The target is UPF0149 protein VS_2635 from Vibrio atlanticus.

Target sequence: MSETTLPDYLTVATELQSASLAVNPAEMHGLLTGMLSGGLNLADKSWQPLIFDYTNEGMGWPDRALTLAEATLKVTTSEITGSGMELSMLLPDEDASASLFDLADGVSDWINHFISGLGLVGAQLNKASDGTKEALADLEEMAKLGIDEDDDMEEQAQLLEHVIEHVKACALTIHAEFGARPSEDAAPTIH

Starting nanobody, numbered sequentially along the chain: EVQLVESGGGLVQPGGSLTLSCAASGFTIDDYYLAWYRQAPGKKRELVAGVGLTGRTTYMDSVKGRFTISRDNAKNSVYLQMNSLRAEDTAVYYCAAENWSGKLRRYWGQGTLVTVSS

Predicted structure:
């Protein structure tokens, strides 16, 4: 299997901070996934000017941060266009150094930037099917989630797991309508 | 007052069918993820089936093809059609409504007992 996993969250966070970029790893991954789901061209580097404009006032990213963004995009492209149609989200790891609050904020950050990514590639959301409009409405509501420290923390953690799975389902629904297909512009190799 | 009230449980023989109903009052279910959970004696409560705001459904593996969850927002209700019942389906069944906007919260019904026995 040639599939790789997403880069480590803390590694990406360190490189983004070292590059003085005003995005965290969840925001970066949400943005890239939104661009993919909205129809980003898979065959070139047209994604780079878009993230430069959105995140860095048009200025490019330092090589190390850009390499991690490209690696992230490759993994997500493989997941979302593969036969399993799976999607991983680049989120703080609750079992390592992140709290449930950090994870919830990461989910919200991811969703908000996913929606921005759709806009950056010009997805025609006003013409979306009813199913896709419902997925977008669900994403907008889930982006408002928060953790109340005075409530049952274990229950909220379980609910956040449900939210994460639904976010992935919504993103896949939107990708199914607007996403570019791999190898669509190239003839298949017969042999 | 926010309430979920289950009904339709009872004793049924293996291979039989039951329809569980859950009526919500004190709130509208339109913006909630709705689910049926069950808890067998000595076991933890487990998700059986869920239906999202858009009508998408999910099922635990052991009930796929036998159980059908549905929602009727106009009647403020959620249902679980259970067919081809087996002894291992014996449990207290709970309706739940989950709010995913703002504070994450789950509301529970009181439960209805389903016993599958010959």
């Amino acid at each position: 299997m040639s599939e790789t996993t997403l880069p480590d969250y803390l590694t990406v966070a360190t490189e983004l901070q070292s590059a003085s970029l005003a995005v965290n790893p969840a925001e970066m991954h949400g943005l890239l996934t939104g661009m993919l789901s909205g129809g980003l061209n898979l065959a070139d580097k047209s994604w780079q000017p878009l993230i430069f404009d959105y995140t860095n006032e048009g200025m490019g990213w330092p090589d190390r941060a850009l390499t991690l963004a490209e690696a992230t995009l490759k993994v997500t492209t493989s997941e979302i266009t593969g036969s399993g149609m799976e999607l991983s989200m680049l989120l703080p790891d609750e079992d390592a150094s992140a709290s449930l609050f950090d994870l919830a904020d990461g989910v919200s950050d991811w969703i908000n930037h996913f929606i921005s990514g759709l806009g950056l590639v010009g997805a025609q959301l006003n013409k979306a099917s009813d199913g896709t409009k419902e997925a977008l409405a669900d994403l907008e509501e889930m982006a408002k989630l928060g953790i109340d420290e005075d409530d049952d923390m274990e229950e909220q953690a379980q609910l956040l797991e449900h939210v994460i799975e639904h976010v992935k389902a919504c993103a896949l629904t939107i990708h199914a309508e607007f996403g570019a297909r791999p190898s669509e512009d190239a003839a298949p190799t017969i042999h | 007052e926010v309430q979920l009230v289950e009904s339709g449980g009872g004793l049924v023989q293996p291979g039989g069918s039951l329809t569980l109903s859950c009526a919500a009052s004190g709130f509208t279910i339109d913006d909630y993820y709705l689910a049926w959970y069950r808890q067998a004696p000595g076991k933890k409560r487990e998700l059986v089936a869920g239906v999202g705001l858009t009508g998408r459904t999910t099922y635990m593996d052991s009930v796929k093809g036998r159980f059908t969850i549905s929602r009727d927002n106009a009647k403020n209700s959620v249902y679980l059609q259970m067919n081809s019942l087996r002894a291992e389906d014996t449990a207290v069944y709970y309706c739940a409504a989950e709010n995913w906007s703002g504070k994450l919260r789950r509301y529970w019904g009181q439960g209805t007992l389903v016993t599958v026995s010959s």

All structures and binding changes described here are computational predictions, not experimental observations.

The first design mutates the nanobody's tryptophan 100 to leucine and lysine 103 to glycine, both in CDR3, and ranks worse than the start. Trp100 lies against the target's Met142, His162, Val163 and His166, whereas the smaller leucine reaches only His162 and Val163. Gly103 gives up the lysine's contact with target Asp148, so either loss could be responsible.

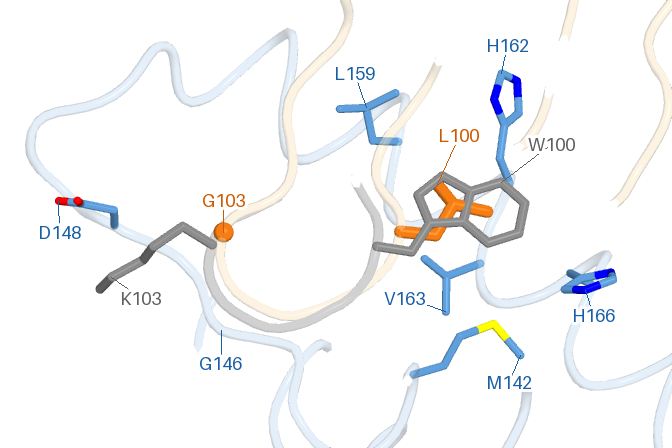
Tryptophan 100 to leucine and lysine 103 to glycine, with old side chains in gray, new ones in orange, and target residues including Met142, Asp148 and His162 in blue. The close-ups each come from a single predicted structure, whose polar contacts are dashed; a bond that most other predictions lack is treated as absent in the text.

Changing tryptophan 100 to tyrosine and arginine 106 to leucine leaves the ranking about the same. Tyrosine keeps an aromatic ring against the target's Met142, Val163 and His166. Leu106 loses a salt bridge to target Glu155 and a hydrogen bond to Gln158, but rests on Leu159 and His162. The nanobody shifts, and new contacts elsewhere may offset the losses. The start remains the baseline.

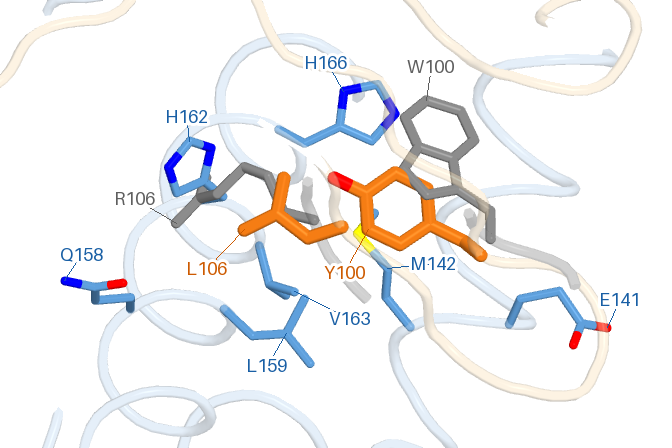
Tryptophan 100 to tyrosine and arginine 106 to leucine near target Met142, Leu159 and His162, with the old binder overlaid on the new pose.

With tryptophan 100 to aspartate and glycine 102 to alanine, the design is expected to be a far weaker binder. The model cannot place it reliably, so there are no contacts to compare. Plausibly, aspartate's charge suits the partly hydrophobic site poorly, or alanine disturbs the backbone hydrogen bonds that Gly102 makes with target Lys144 and Gly146.

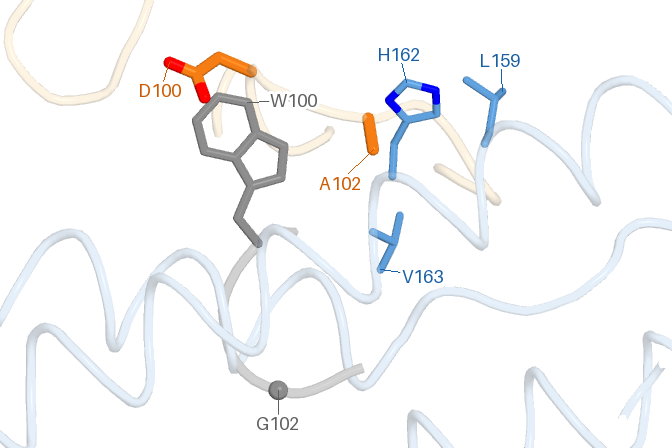
Tryptophan 100 to aspartate and glycine 102 to alanine, with target Leu159, His162 and Val163 and the old binder overlaid on the new pose.

Mutating lysine 103 to arginine and arginine 106 to leucine comes out far behind in the prediction. Arg103 gains salt bridges to the target's Asp148 and Asp151, while Leu106 keeps only the contact with target Leu159. The new charge pairs apparently cannot replace the bonds from Arg106 to target Glu155 and Gln158.

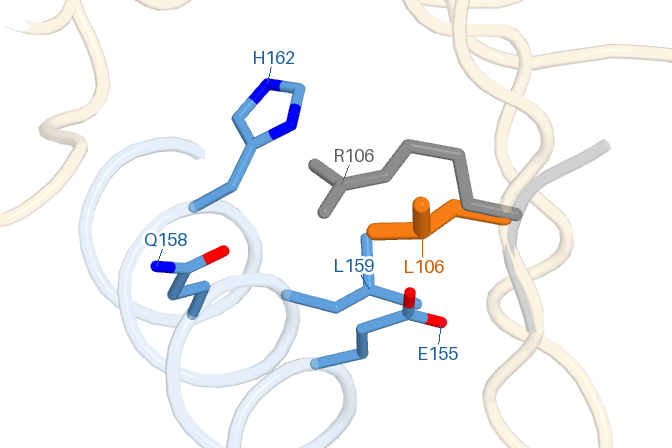
Arginine 106 to leucine, beside target Glu155, Gln158 and Leu159.

Arginine 56 to methionine, in CDR2, paired with tryptophan 100 to phenylalanine, is predicted to stabilize the complex. Arg56 engages only Thr173 of the target, whereas the flexible, nonpolar methionine also fits against Ala135, His166, Ala169 and Cys170. Phe100 retains all of tryptophan's partners. The broader packing of Met56 is a likely explanation, though the mutations are not tested separately. This design becomes the baseline.

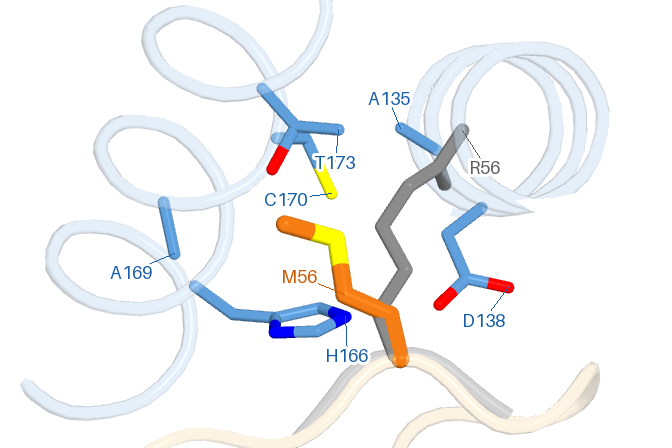
Arginine 56 to methionine among target Ala135, His166, Cys170 and Thr173, with the old binder overlaid on the new pose.

When glycine 52 goes to glutamine and glycine 102 to leucine, the modelled interface deteriorates sharply. Gln52 forms a hydrogen bond with target His166, which glycine only grazes, but the nanobody's Tyr33 loses its contact with that histidine. Leu102 keeps the backbone bond to target Gly146 and drops the one to Lys144. One or both positions may lack room for a large side chain.

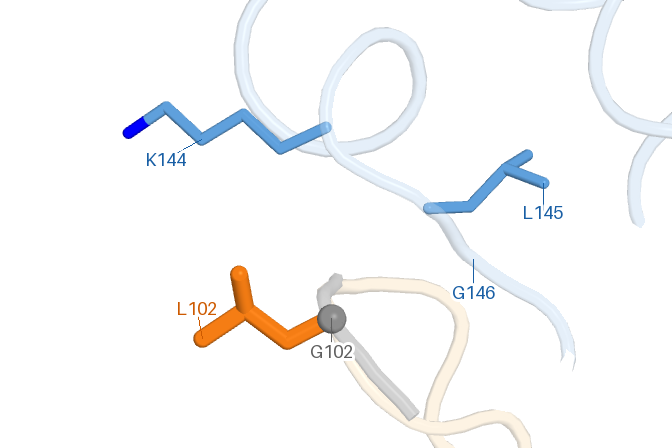
Glycine 102 to leucine, beside target Lys144, Leu145 and Gly146.

The next design combines glycine 52 to serine with serine 101 to glycine, and it ranks better. The small hydroxyl of Ser52 adds a hydrogen bond to target Asp138. Gly101 surrenders serine's bonds to target Glu141, but the nanobody's Leu104 gains a backbone bond to target Gly146, perhaps because glycine lets CDR3 settle differently. Both mutations join the baseline.

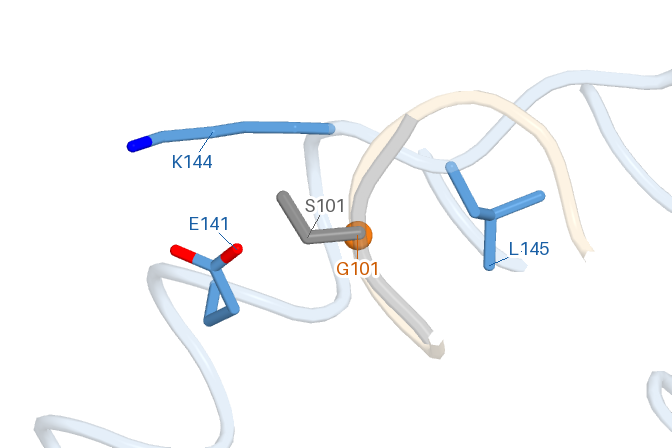
Serine 101 to glycine, near target Glu141, Lys144 and Leu145.

Threonine 54 to glutamine with glycine 101 to arginine is predicted to destabilize the complex greatly. Gln54 still touches the target's Glu134 and Asp138 but lacks threonine's hydrogen bonds to them. Arg101 gains a salt bridge to target Glu141, yet the nanobody's Tyr33 and Leu47 lose contact with target His162. These losses seem to outweigh the added charge pair.

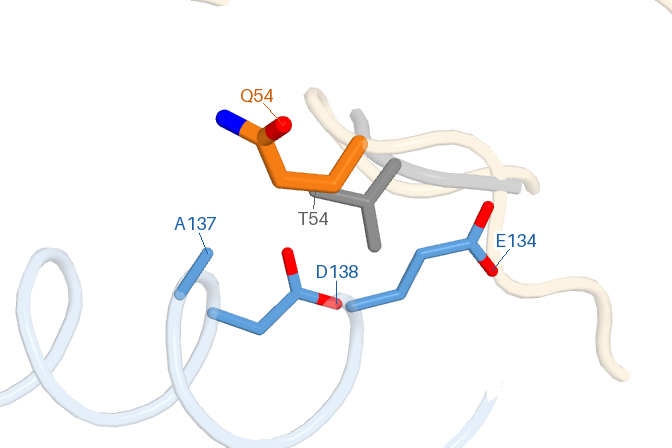
Threonine 54 to glutamine, beside target Glu134, Ala137 and Asp138.

A design carrying glycine 101 to tyrosine and leucine 104 to glutamine is expected to be a weaker binder. Tyr101 adds hydrogen bonds to target Glu141 and Lys144, and the nanobody shifts. The polar Gln104 loses leucine's hydrophobic contacts with target Leu159 and Leu160, along with the backbone bond to Gly146, which may account for the decline.

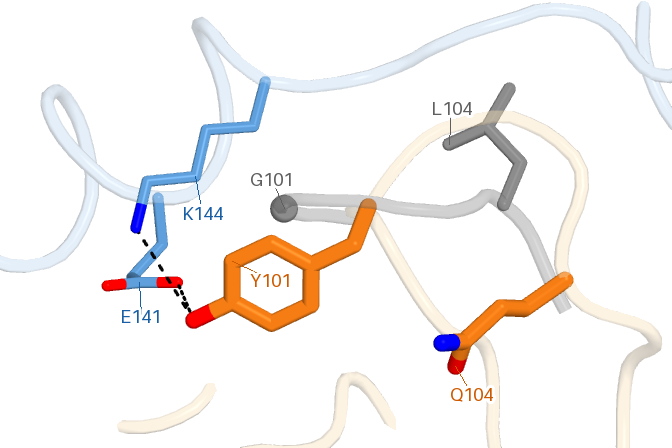
Glycine 101 to tyrosine and leucine 104 to glutamine, with target Glu141 and Lys144 and the old binder overlaid on the new pose.

Changing phenylalanine 100 to tyrosine and arginine 106 to histidine ranks far worse. Tyr100 gains a hydrogen bond to target His162 but no longer contacts His166. The shorter, mostly neutral His106 trades the salt bridge with target Glu155 for a hydrogen bond and loses Gln158. The nanobody's Tyr33 also leaves both target histidines, so several causes are possible.

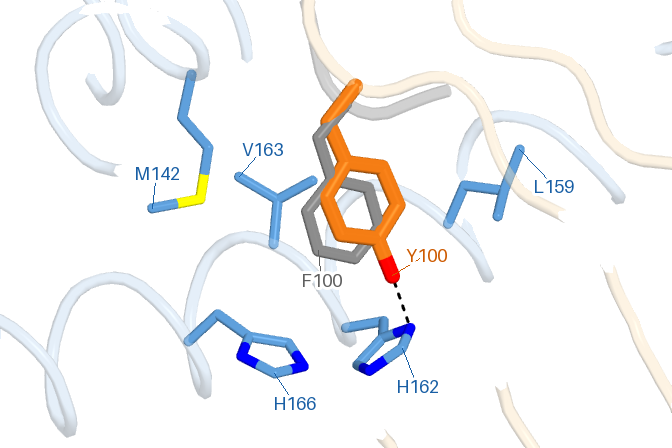
Phenylalanine 100 to tyrosine, among target Met142, His162, Val163 and His166.

With glycine 102 to glutamine and leucine 104 to phenylalanine, the modelled interface deteriorates markedly. Phe104 keeps the target's Leu159 and Leu160 and adds Leu145 and Gln156, but both mutated positions lose their backbone hydrogen bonds to the target around Gly146. Extra side-chain contact appears to be a poor substitute for that close backbone pairing.

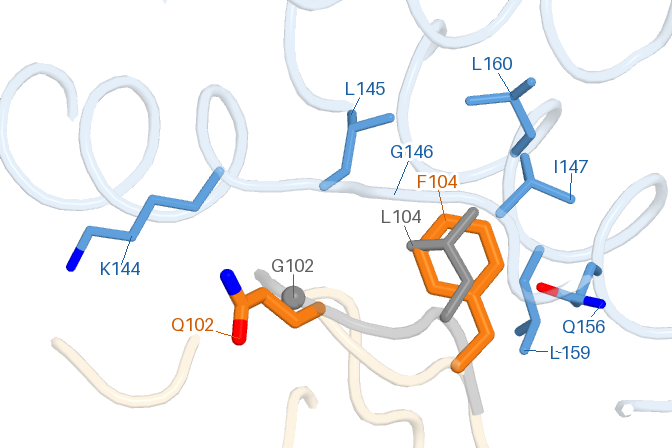
Glycine 102 to glutamine and leucine 104 to phenylalanine, near target Lys144, Gly146, Leu159 and Leu160.

Threonine 54 to serine with lysine 103 to asparagine comes out ahead in the prediction. Ser54 preserves the hydrogen bonds to the target's Glu134 backbone and Asp138, and adds one from its own backbone to Asp138. Shedding threonine's methyl group may allow a closer fit. Asn103 stays against target Asp148 without the salt bridge that lysine makes in the baseline, and the nanobody's Gly102 loses its bond to target Lys144. Neither mutation can be credited alone, and both are carried forward.

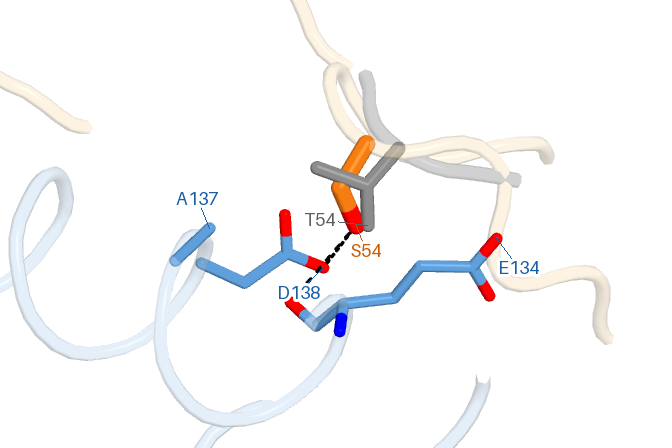
Threonine 54 to serine, beside target Glu134, Ala137 and Asp138.

Mutating serine 54 to tyrosine and arginine 106 to phenylalanine is expected to give a much weaker binder. Tyr54 lies against the target's Glu134, Ala137 and Asp138 with none of serine's hydrogen bonds. Phe106 retains target Leu159 but loses the bonds to Glu155 and Gln158. These acidic patches probably suit the original polar groups better than bulky rings.

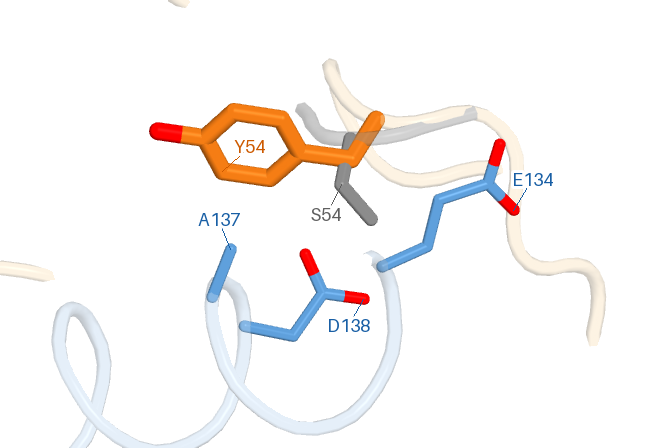
Serine 54 to tyrosine, beside target Glu134, Ala137 and Asp138.

Threonine 58 to glutamate with asparagine 103 to arginine comes out about level in the prediction. Glu58 forms a hydrogen bond with target His162, where threonine has no consistent contact, and Arg103 replaces simple contact with target Asp148 by a salt bridge. The contacts do not explain the lack of gain, and the baseline stays as it is.

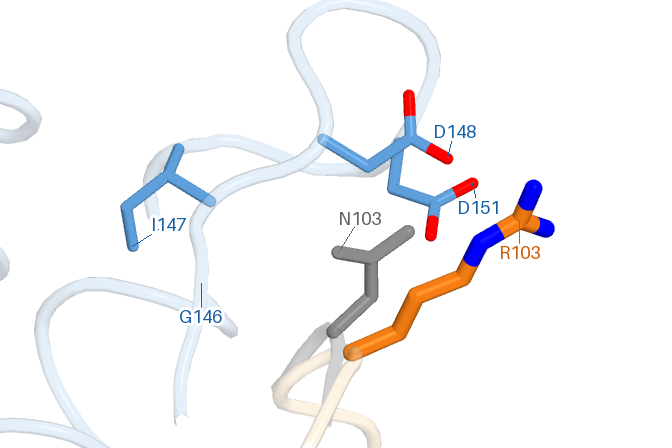
Asparagine 103 to arginine, near target Asp148 and Asp151.

The best design overall ranks far better than the start. It carries glycine 52 to serine, threonine 54 to serine, arginine 56 to methionine, tryptophan 100 to phenylalanine, serine 101 to glycine and lysine 103 to asparagine.

Its sequence: EVQLVESGGGLVQPGGSLTLSCAASGFTIDDYYLAWYRQAPGKKRELVAGVSLSGMTTYMDSVKGRFTISRDNAKNSVYLQMNSLRAEDTAVYYCAAENFGGNLRRYWGQGTLVTVSS

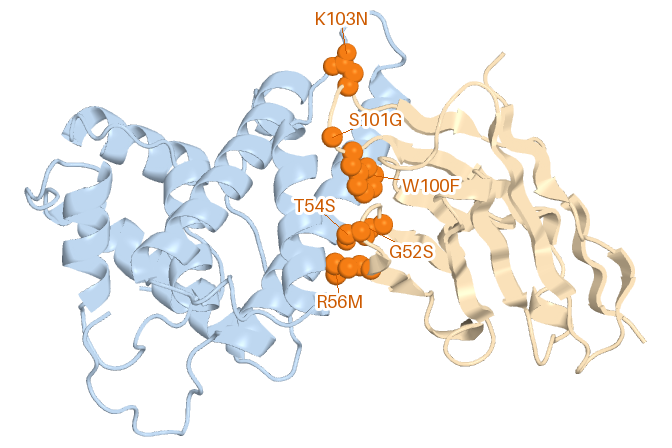
The whole final complex, with the target in pale blue, the nanobody in pale orange, and side chains that differ from the start as orange spheres.

Against this target, the predictions favor nonpolar side chains on the helices: phenylalanine at binder position 100 against target Met142, His162, Val163 and His166, methionine at 56 against target Ala135 and Cys170, and leucine at 104 against target Leu159 and Leu160. The binder's Tyr33, Leu47 and Glu98 add contacts with target His162.

Around this core, they favor small hydroxyl side chains at binder positions 52 and 54 for target Asp138, glycines at 101 and 102 where CDR3 approaches the backbone of target Gly146, and arginine at 106 for target Glu155 and Gln158. Position 103 appears more tolerant. Because the mutations come in pairs, these preferences are inferences, but the predictions argue against bulk at 52, 54, 101 and 102, a nonaromatic residue at 100, and replacing Leu104 or Arg106. An added salt bridge is no assurance of a better ranking.